Engineer: The target is a helix-turn-helix protein from Hyphomicrobiales, with this sequence: MAGVNVVLGAQLKAARALAGWSQGDLAERSGVGRSTIRNFEAGQSTPQLANLQTLQRTLEAAGVEFTNGDAPGVRYLGPPRDTTA

The starting binder is a nanobody, numbered sequentially along its chain: QVQLQESGGGLVQAGGSLRLSCKASGIILSLYLTTWYRQAPGKERELVALIAKDGNPQTVDSVKGRFTISRDNVQNTVYLEMNNLKPEDTAVYYCNAGRQTSLSSYWGQGTQVTVSS

Predicted structure:
Amino acid sequence: MAGVNVVLGAQLKAARALAGWSQGDLAERSGVGRSTIRNFEAGQSTPQLANLQTLQRTLEAAGVEFTNGDAPGVRYLGPPRDTTA
Amino acid sequence: QVQLQESGGGLVQAGGSLRLSCKASGIILSLYLTTWYRQAPGKERELVALIAKDGNPQTVDSVKGRFTISRDNVQNTVYLEMNNLKPEDTAVYYCNAGRQTSLSSYWGQGTQVTVSS
């Protein structure tokens, strides 16, 4: 099972910024509710792990990497290898 | 000074149980998201369980029904109770405490869990 690395709302907010997406854009692309995303980023709640995994996969497909360990964070790796539009 | 100190690891036979502790000083864990990760040799660190500020626990599917995360606010300690251990659970287990609105967090030094077949 792929690991979930996005557990902090600040990671998601940073990842959205790297992808150039609003909370609404992320909600539409991921299928996770906008209020869930908003509350997570505001530090008011922690979503179910299945939702975190979905958010992570959505942003990874846009070229974002989530990191943990000694240097936790997010970074932009660039567009997916199979070319974007 | 902030410290997270893991303990309770060791060598155990398959099917056995261990309880890991993550005791914090310098922060109050009920204000943080506390997470257990594990890292097997040659593998990336992976999420195992988390407990939200409000005490709501979650575990990943691979350990669901076997591992339980809990927090004792009086002792300022988060626990990982591991039952029915398998050789695949062999790893260094780390606790992490992070504030939801920041990228910074605190890590413990890790505790080794080894499950023999």
């Amino acid at each position: 099972m792929a690991g979930v690395n996005v557990v902090l709302g600040a990671q998601l907010k940073a990842a959205r910024a790297l992808a150039g997406w609003s909370q609404g854009d992320l909600a539409e692309r991921s299928g996770v509710g906008r209020s869930t995303i908003r509350n997570f980023e505001a530090g008011q709640s922690t979503p179910q792990l299945a939702n975190l995994q979905t958010l992570q996969r959505t942003l990874e497909a846009a070229g974002v990497e989530f990191t943990n360990g000694d240097a936790p964070g997010v970074r932009y790796l660039g567009p997916p290898r199979d070319t974007t539009a | 000074q902030v410290q997270l100190q893991e303990s309770g690891g060791g060598l155990v036979q398959a099917g056995g149980s261990l309880r890991l502790s993550c005791k914090a000083s310098g922060i109050i864990l009920s204000l943080y998201l506390t997470t257990w990760y594990r890292q097997a040799p040659g593998k990336e660190r992976e999420l195992v369980a988390l407990i939200a500020k409000d005490g709501n626990p979650q575990t990943v599917d691979s350990v669901k029904g076997r591992f339980t995360i809990s927090r004792d606010n009086v002792q300022n300690t988060v626990y990982l109770e591991m039952n029915n251990l398998k050789p695949e659970d062999t790893a260094v287990y780390y606790c992490n405490a992070g504030r939801q609105t920041s990228l910074s967090s605190y890590w413990g030094q890790g505790t080794q869990v080894t499950v023999s077949s």

Analyst: All structures and changes in binding discussed here are computed, and none has been confirmed by measurement.

Engineer: Assume the binder has alanine in place of Ser105, in CDR3. Is binding predicted to drop?

Analyst: No, it's predicted to stay level. Serine only grazes the target's Pro72, and alanine makes no lasting contact, so the hydroxyl seems dispensable. The starting design remains the current lead.

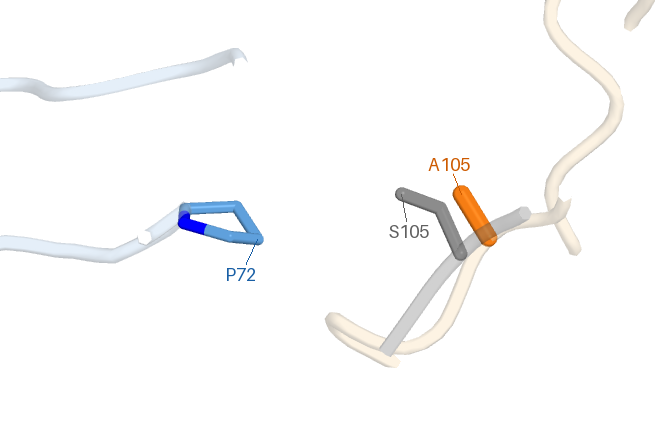
Alanine in place of Ser105 near target Pro72, with the old side chain gray, the new one orange and target residues blue. The close-ups each come from a single predicted structure, whose polar contacts are dashed; the text follows the consensus of the predictions, so the two can differ.

Engineer: Is a CDR2 mutant with isoleucine in place of both Leu50 and Gln58, and phenylalanine in place of Thr59, the better binder?

Analyst: No, it's predicted to be far worse, with no reliable binding pose. In the current lead, Leu50 rests against target Thr46 and Leu49, while Gln58 hydrogen-bonds to the backbone of target Pro47 and Leu49. Isoleucine cannot make those bonds, though the blame can't be divided among the mutations.

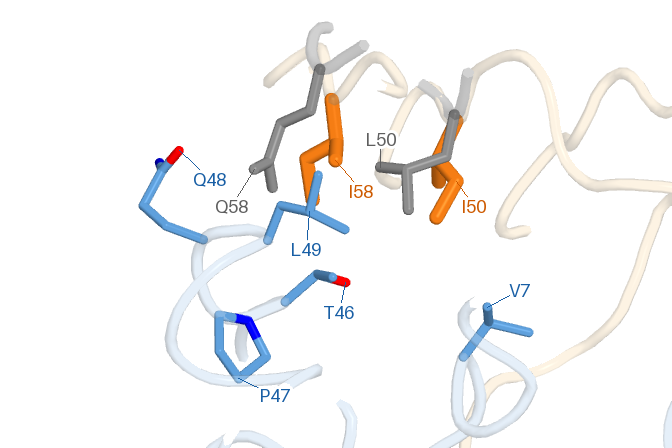
Isoleucine in place of Gln58 and Leu50, near target Thr46, Pro47, Gln48 and Leu49.

Engineer: Take isoleucine in place of Leu50, leucine in place of Gln58 and, in CDR3, valine in place of Arg99. Stronger binder, weaker binder or no change?

Analyst: A much weaker binder is predicted, again without a trustworthy pose. Arg99 only brushes target Leu8. The repeated loss of Gln58's amide is a suspect, but both mutants also alter Leu50.

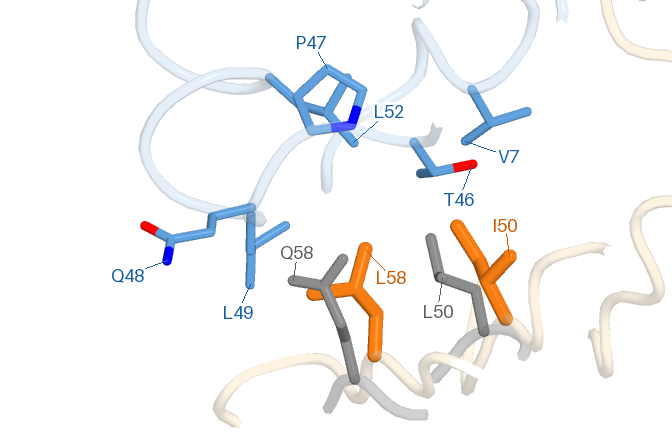
Leucine in place of Gln58 and isoleucine in place of Leu50, near target Thr46 through Leu49.

Engineer: With histidine in place of Gln58, serine in place of Gln100 and tyrosine in place of Leu103, is it a stronger binder?

Analyst: No, it's predicted to be far weaker, and its placement is uncertain. In CDR3, Gln100 bonds backbone to backbone with target Gly9 and Ala10 and also hydrogen-bonds to Ser45 and Thr46. Leu103 lies against target Ala10 and Gln11. Serine is probably too short to replace glutamine, but several contact sites change together.

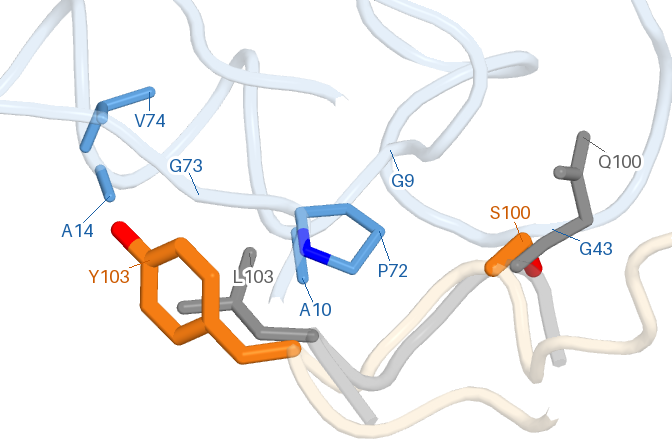
Serine in place of Gln100 and tyrosine in place of Leu103, near target Gly9, Ala10, Gly43 and Pro72.

Engineer: With arginine in place of Gly98, in CDR3, does the binder attach better than before?

Analyst: No, it's predicted to attach far less well, and no convincing pose emerges. Gly98 sits just within reach of target Leu8. I infer that a large side chain has no room there, or that the loop needs glycine's flexibility.

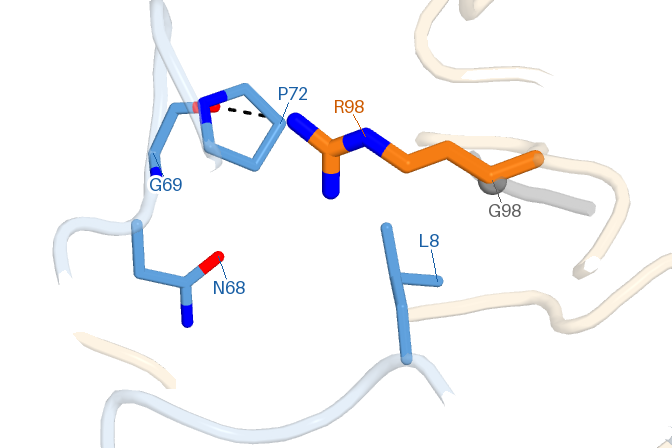
Arginine in place of Gly98, near target Leu8, Asn68, Gly69 and Pro72.

Engineer: Assume phenylalanine in place of Leu33, in CDR1, lysine in place of Ser102 and glycine in place of Ser105. Is binding predicted to drop?

Analyst: Yes, it's predicted to drop. Phe33 keeps leucine's contact with target Val7 and reaches Thr46, which the binder's Leu50 no longer touches. Lys102 stays peripheral, and Gly105 loses the light touch on target Pro72. A new salt bridge between framework Arg45 and target Asp70 evidently doesn't compensate.

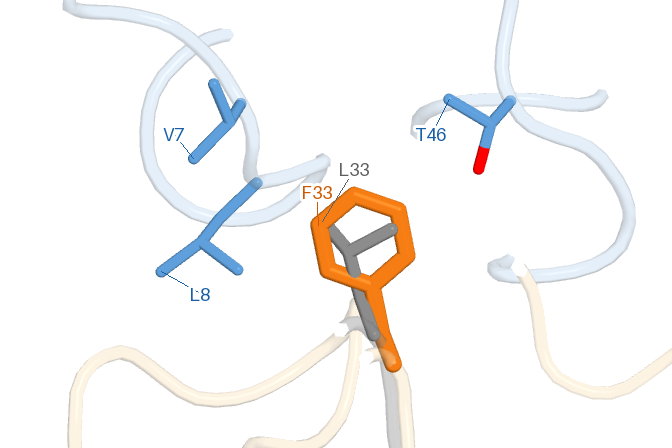
Phenylalanine in place of Leu33, near target Val7, Leu8 and Thr46.

Engineer: Is the mutant with serine in place of Thr59 the better binder?

Analyst: No, it's predicted to be comparable. Either residue only skims target Leu49, so threonine's methyl group appears to matter little. The binder's Val60 gains contact with target Met1, without a clear benefit. The current lead stands.

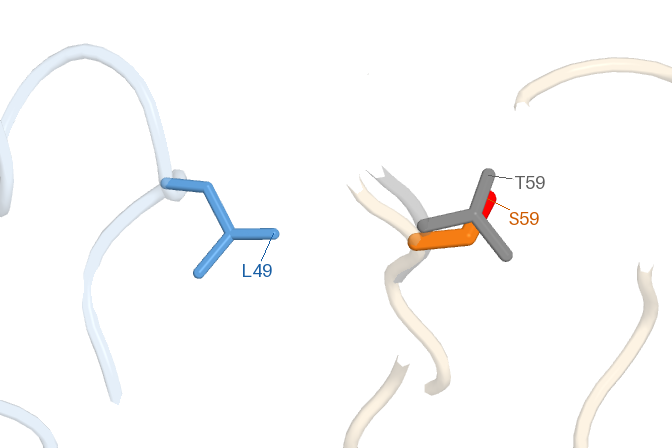
Serine in place of Thr59, near target Leu49.

Engineer: How would you sort lysine in place of Thr59, asparagine in place of Gln100 and isoleucine in place of Ser102: stronger, weaker or unchanged?

Analyst: Predicted weaker, with no dependable pose. Of the original residues, only Gln100 is closely engaged. Asparagine keeps its amide on a shorter chain and may not reach target Thr46, although that mutation isn't isolated.

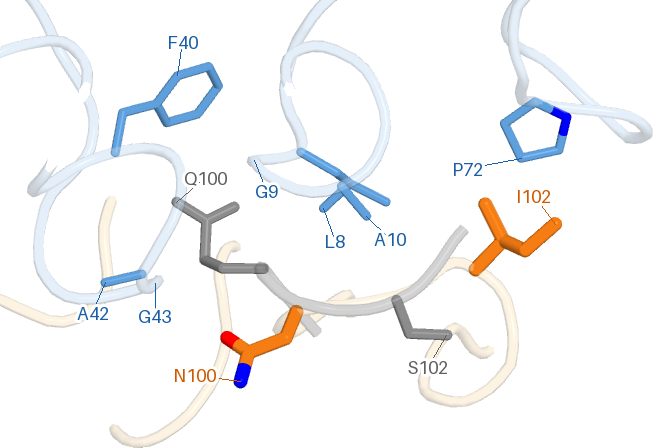
Asparagine in place of Gln100 and isoleucine in place of Ser102, near target Leu8, Gly9, Ala10 and Gly43.

Engineer: Do proline in place of Leu33, leucine in place of Gly98 and valine in place of Gln100 make a stronger binder?

Analyst: No, a far weaker one is predicted, and it can't be placed with confidence. Proline could distort CDR1 beside target Val7, leucine adds bulk where arginine fared badly, and valine lacks glutamine's reach. Any of these might be responsible.

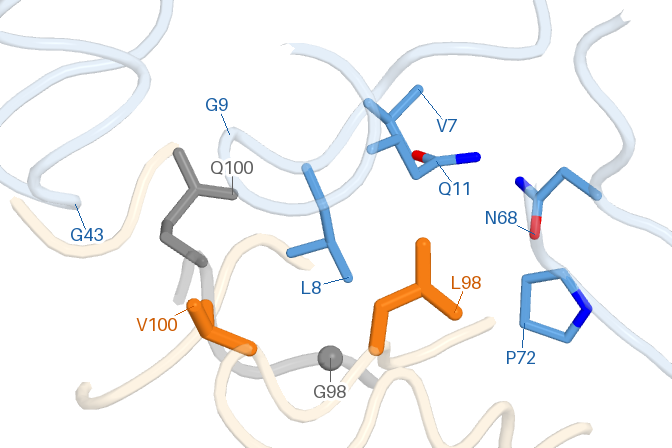
Valine in place of Gln100 and leucine in place of Gly98, near target Val7, Leu8, Gly9 and Gly43.

Engineer: Does the binder attach better with arginine in place of Ser102?

Analyst: Yes, it's predicted to attach far better, and this becomes the current lead. Like serine, arginine hardly touches target Leu8 and Ala10, so its own contacts don't explain the gain. Nearby, Gln100 adds contact with target Leu8 and a hydrogen bond to Gly9's backbone, and Ser105 settles against target Pro72. CDR3 may simply be better seated.

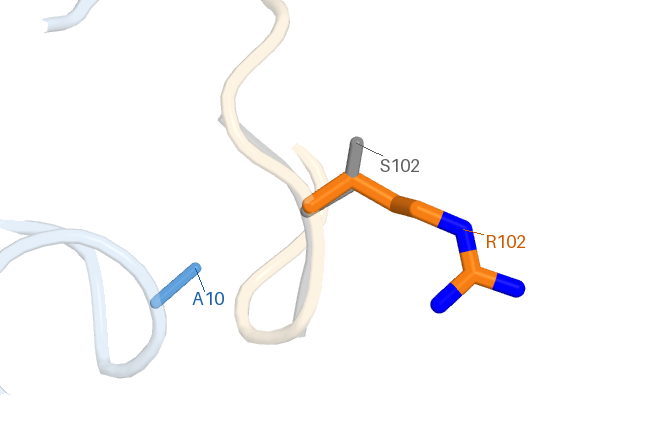
Arginine in place of Ser102, near target Ala10.

Engineer: Assume we add lysine in place of Arg99, methionine in place of Gln100 and leucine in place of Ser104. Is binding predicted to drop?

Analyst: No, it's predicted to rise, making this the current lead. Met100 gives up the hydrogen bond to target Thr46 and the extra one to Gly9, but keeps the backbone pairing and lies against Leu8, Gly43 and now Phe40. A long, flexible, nonpolar chain plausibly suits that patch. Lys99 and Leu104 remain marginal contacts, though no single mutation can claim the credit.

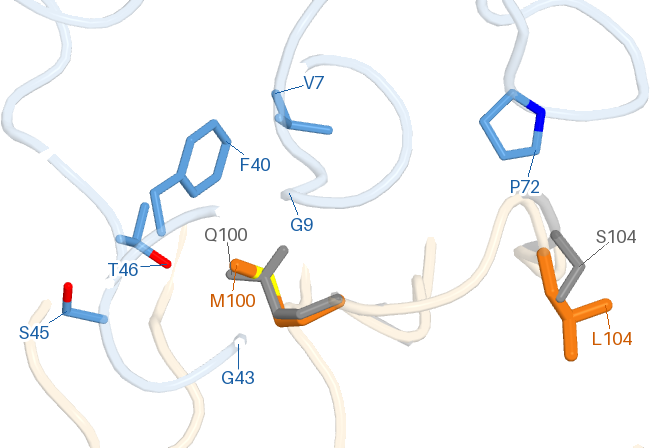
Methionine in place of Gln100 and leucine in place of Ser104, near target Gly9, Phe40, Gly43 and Pro72.

Engineer: Is a mutant with asparagine in place of Thr59, phenylalanine in place of Leu103 and tyrosine in place of Ser105 the better binder?

Analyst: No, it's predicted to be far worse, despite touching more of the target. Phe103 extends to target Ala14 and Pro72 through Val74, Tyr105 adds Leu8 and Asn68, and Asn59 stays at the margin. The contacts don't explain the loss, though the rings may crowd the loop.

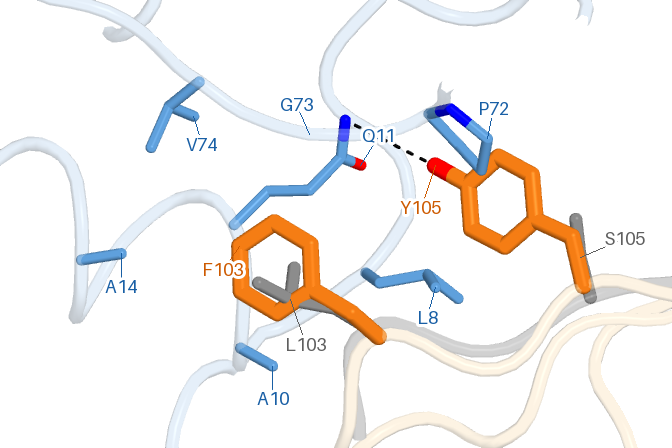
Phenylalanine in place of Leu103 and tyrosine in place of Ser105, near target Leu8, Ala10, Ala14 and Pro72.

Engineer: Where does methionine in place of Gln58 fall on its own: stronger, weaker or unchanged?

Analyst: Predicted much weaker, with no credible pose. Methionine is similar in length but can't reproduce the amide's hydrogen bonds to the backbone of target Pro47 and Leu49. Needing that precise polar fit would also account for the isoleucine, leucine and histidine mutants.

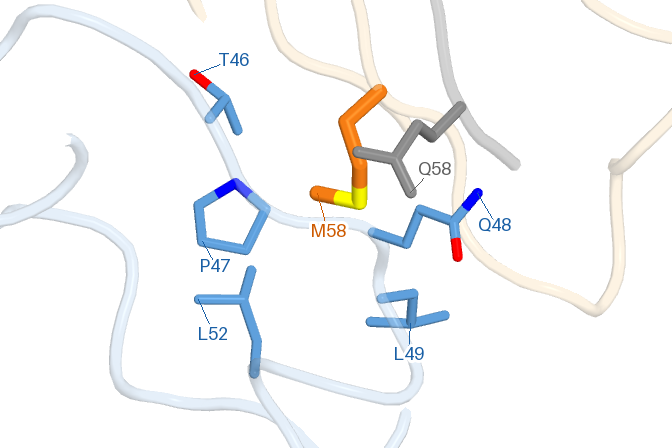
Methionine in place of Gln58, near target Pro47, Gln48 and Leu49.

Engineer: Does threonine in place of Lys99 give a stronger binder?

Analyst: No, it's predicted to be far weaker. Both residues scarcely meet target Leu8, but Met100 loses its contact with that leucine and framework Trp107 loses target Asp70. The effect looks indirect: a short, branched side chain may reshape CDR3.

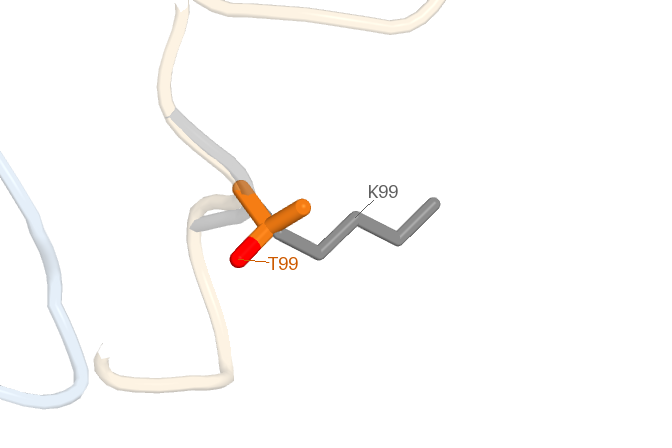
Threonine in place of Lys99, with no target residue close enough to be drawn.

Engineer: With asparagine in place of Leu50, does the binder attach better?

Analyst: No, it's predicted to attach far less well, and its position is unresolved. Leucine covers target Thr46 in the current lead. A polar amide is probably a poor substitute for that nonpolar surface.

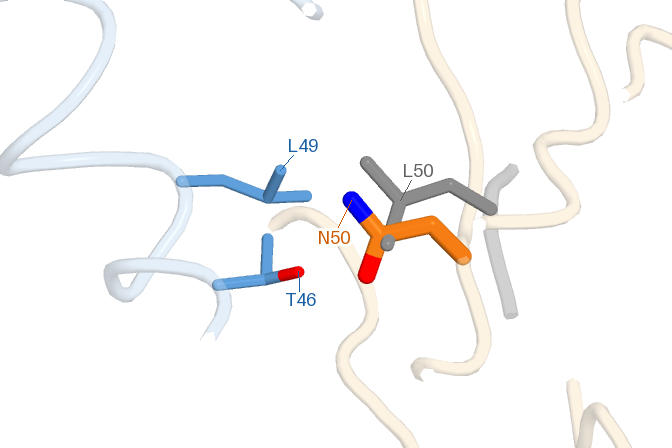
Asparagine in place of Leu50, near target Thr46 and Leu49.

Engineer: Assume tyrosine in place of Lys53, methionine in place of Gln58 and glutamate in place of Gly98. Is binding predicted to drop?

Analyst: Yes, it's predicted to drop sharply, leaving no reliable pose. Lys53, in CDR2, hydrogen-bonds to the backbone of target Gly43 in the current lead. Since Met58 alone is already so damaging, we learn little about the other mutations.

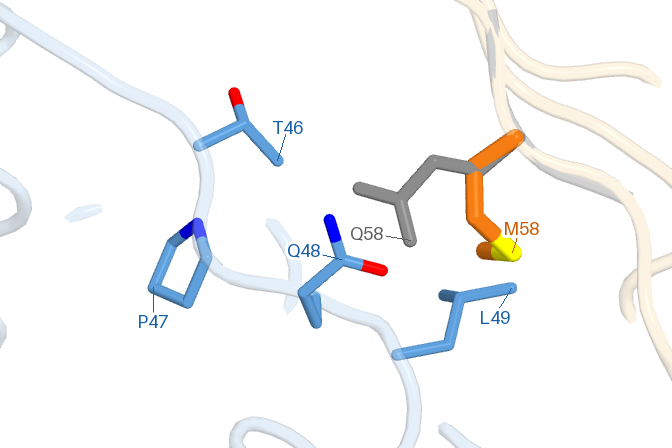
Methionine in place of Gln58, laid onto the earlier design's pose near target Thr46 through Leu49.

Engineer: Is the mutant with aspartate in place of Met100 the better binder?

Analyst: No, it's predicted to be worse. The backbone pairing with target Gly9 and Ala10 survives, as does the Gly43 contact, but Leu8 and Phe40 are lost. Aspartate seems too short, and its charge ill suited to those nonpolar neighbors.

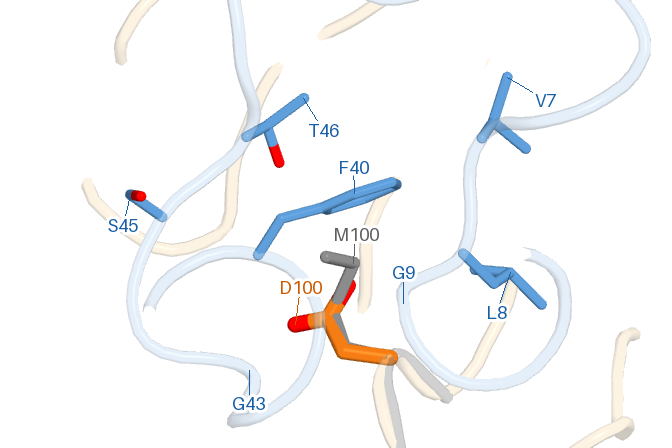
Aspartate in place of Met100, near target Leu8, Gly9, Phe40 and Gly43.

Engineer: How does isoleucine in place of Ser105 sort: stronger, weaker or unchanged?

Analyst: Predicted much weaker. Isoleucine keeps target Pro72 and reaches Leu8, but Met100 loses Leu8 and Trp107 loses target Asp70. The extra bulk may displace more useful contacts, which fits alanine being tolerated and the tyrosine mutant faring badly.

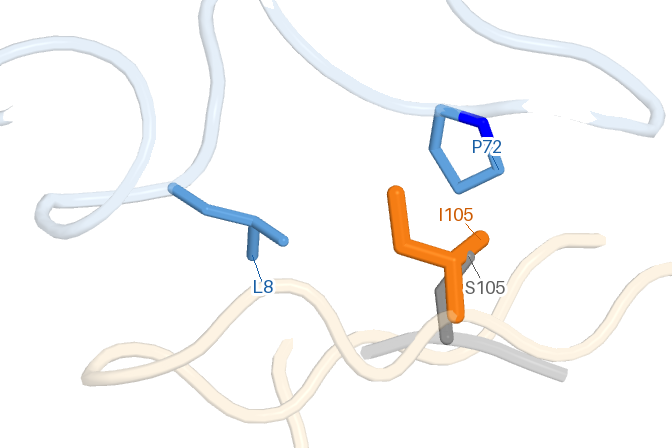
Isoleucine in place of Ser105, near target Leu8 and Pro72.

Engineer: Does lysine in place of Leu104 make a stronger binder?

Analyst: No, it's predicted to bind about as well, so the current lead stays. Both residues only brush target Leu8 and Pro72, suggesting a side chain that is largely exposed.

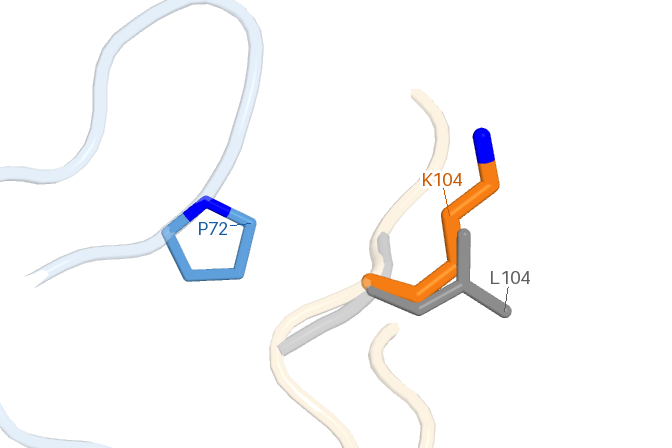
Lysine in place of Leu104, near target Pro72.

Engineer: Which design is best overall?

Analyst: The one with lysine in place of Arg99, methionine in place of Gln100, arginine in place of Ser102 and leucine in place of Ser104. It's predicted to bind far better than the starting design, with moderate confidence in its interface. Its sequence is: QVQLQESGGGLVQAGGSLRLSCKASGIILSLYLTTWYRQAPGKERELVALIAKDGNPQTVDSVKGRFTISRDNVQNTVYLEMNNLKPEDTAVYYCNAGKMTRLLSYWGQGTQVTVSS

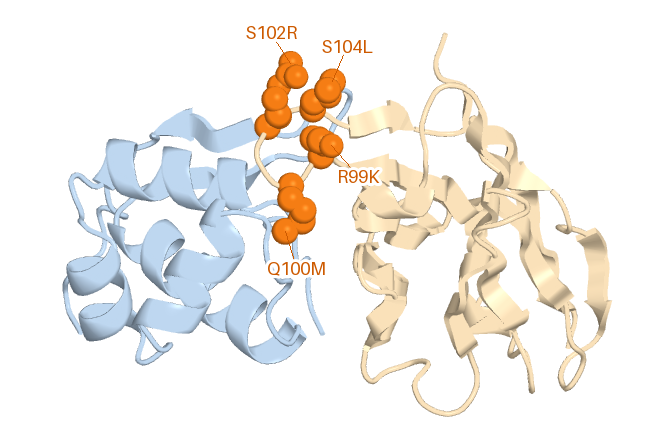
The whole final complex, with the target pale blue, the binder pale orange and side chains that differ from the start as orange spheres.

Engineer: What does this target want from a binder?

Analyst: The predictions favor a CDR2 with Gln58 bonding to the backbone of target Pro47 and Leu49, and nonpolar Leu50 against Thr46. In CDR3, they favor a long side chain at position 100, such as methionine reaching target Leu8 and Phe40, while its backbone pairs with Gly9 and Ala10. Arg102 and a long, basic residue at 99 appear to help indirectly. The binder's Leu33, Leu47, Lys53, Leu103 and Trp107 complete the interface, though none is varied alone.

Positions 59 and 104 tolerate some change. The predictions argue against bulk at 98 or 105, short side chains at 99 or 100, a polar residue at 50, and replacing Gln58.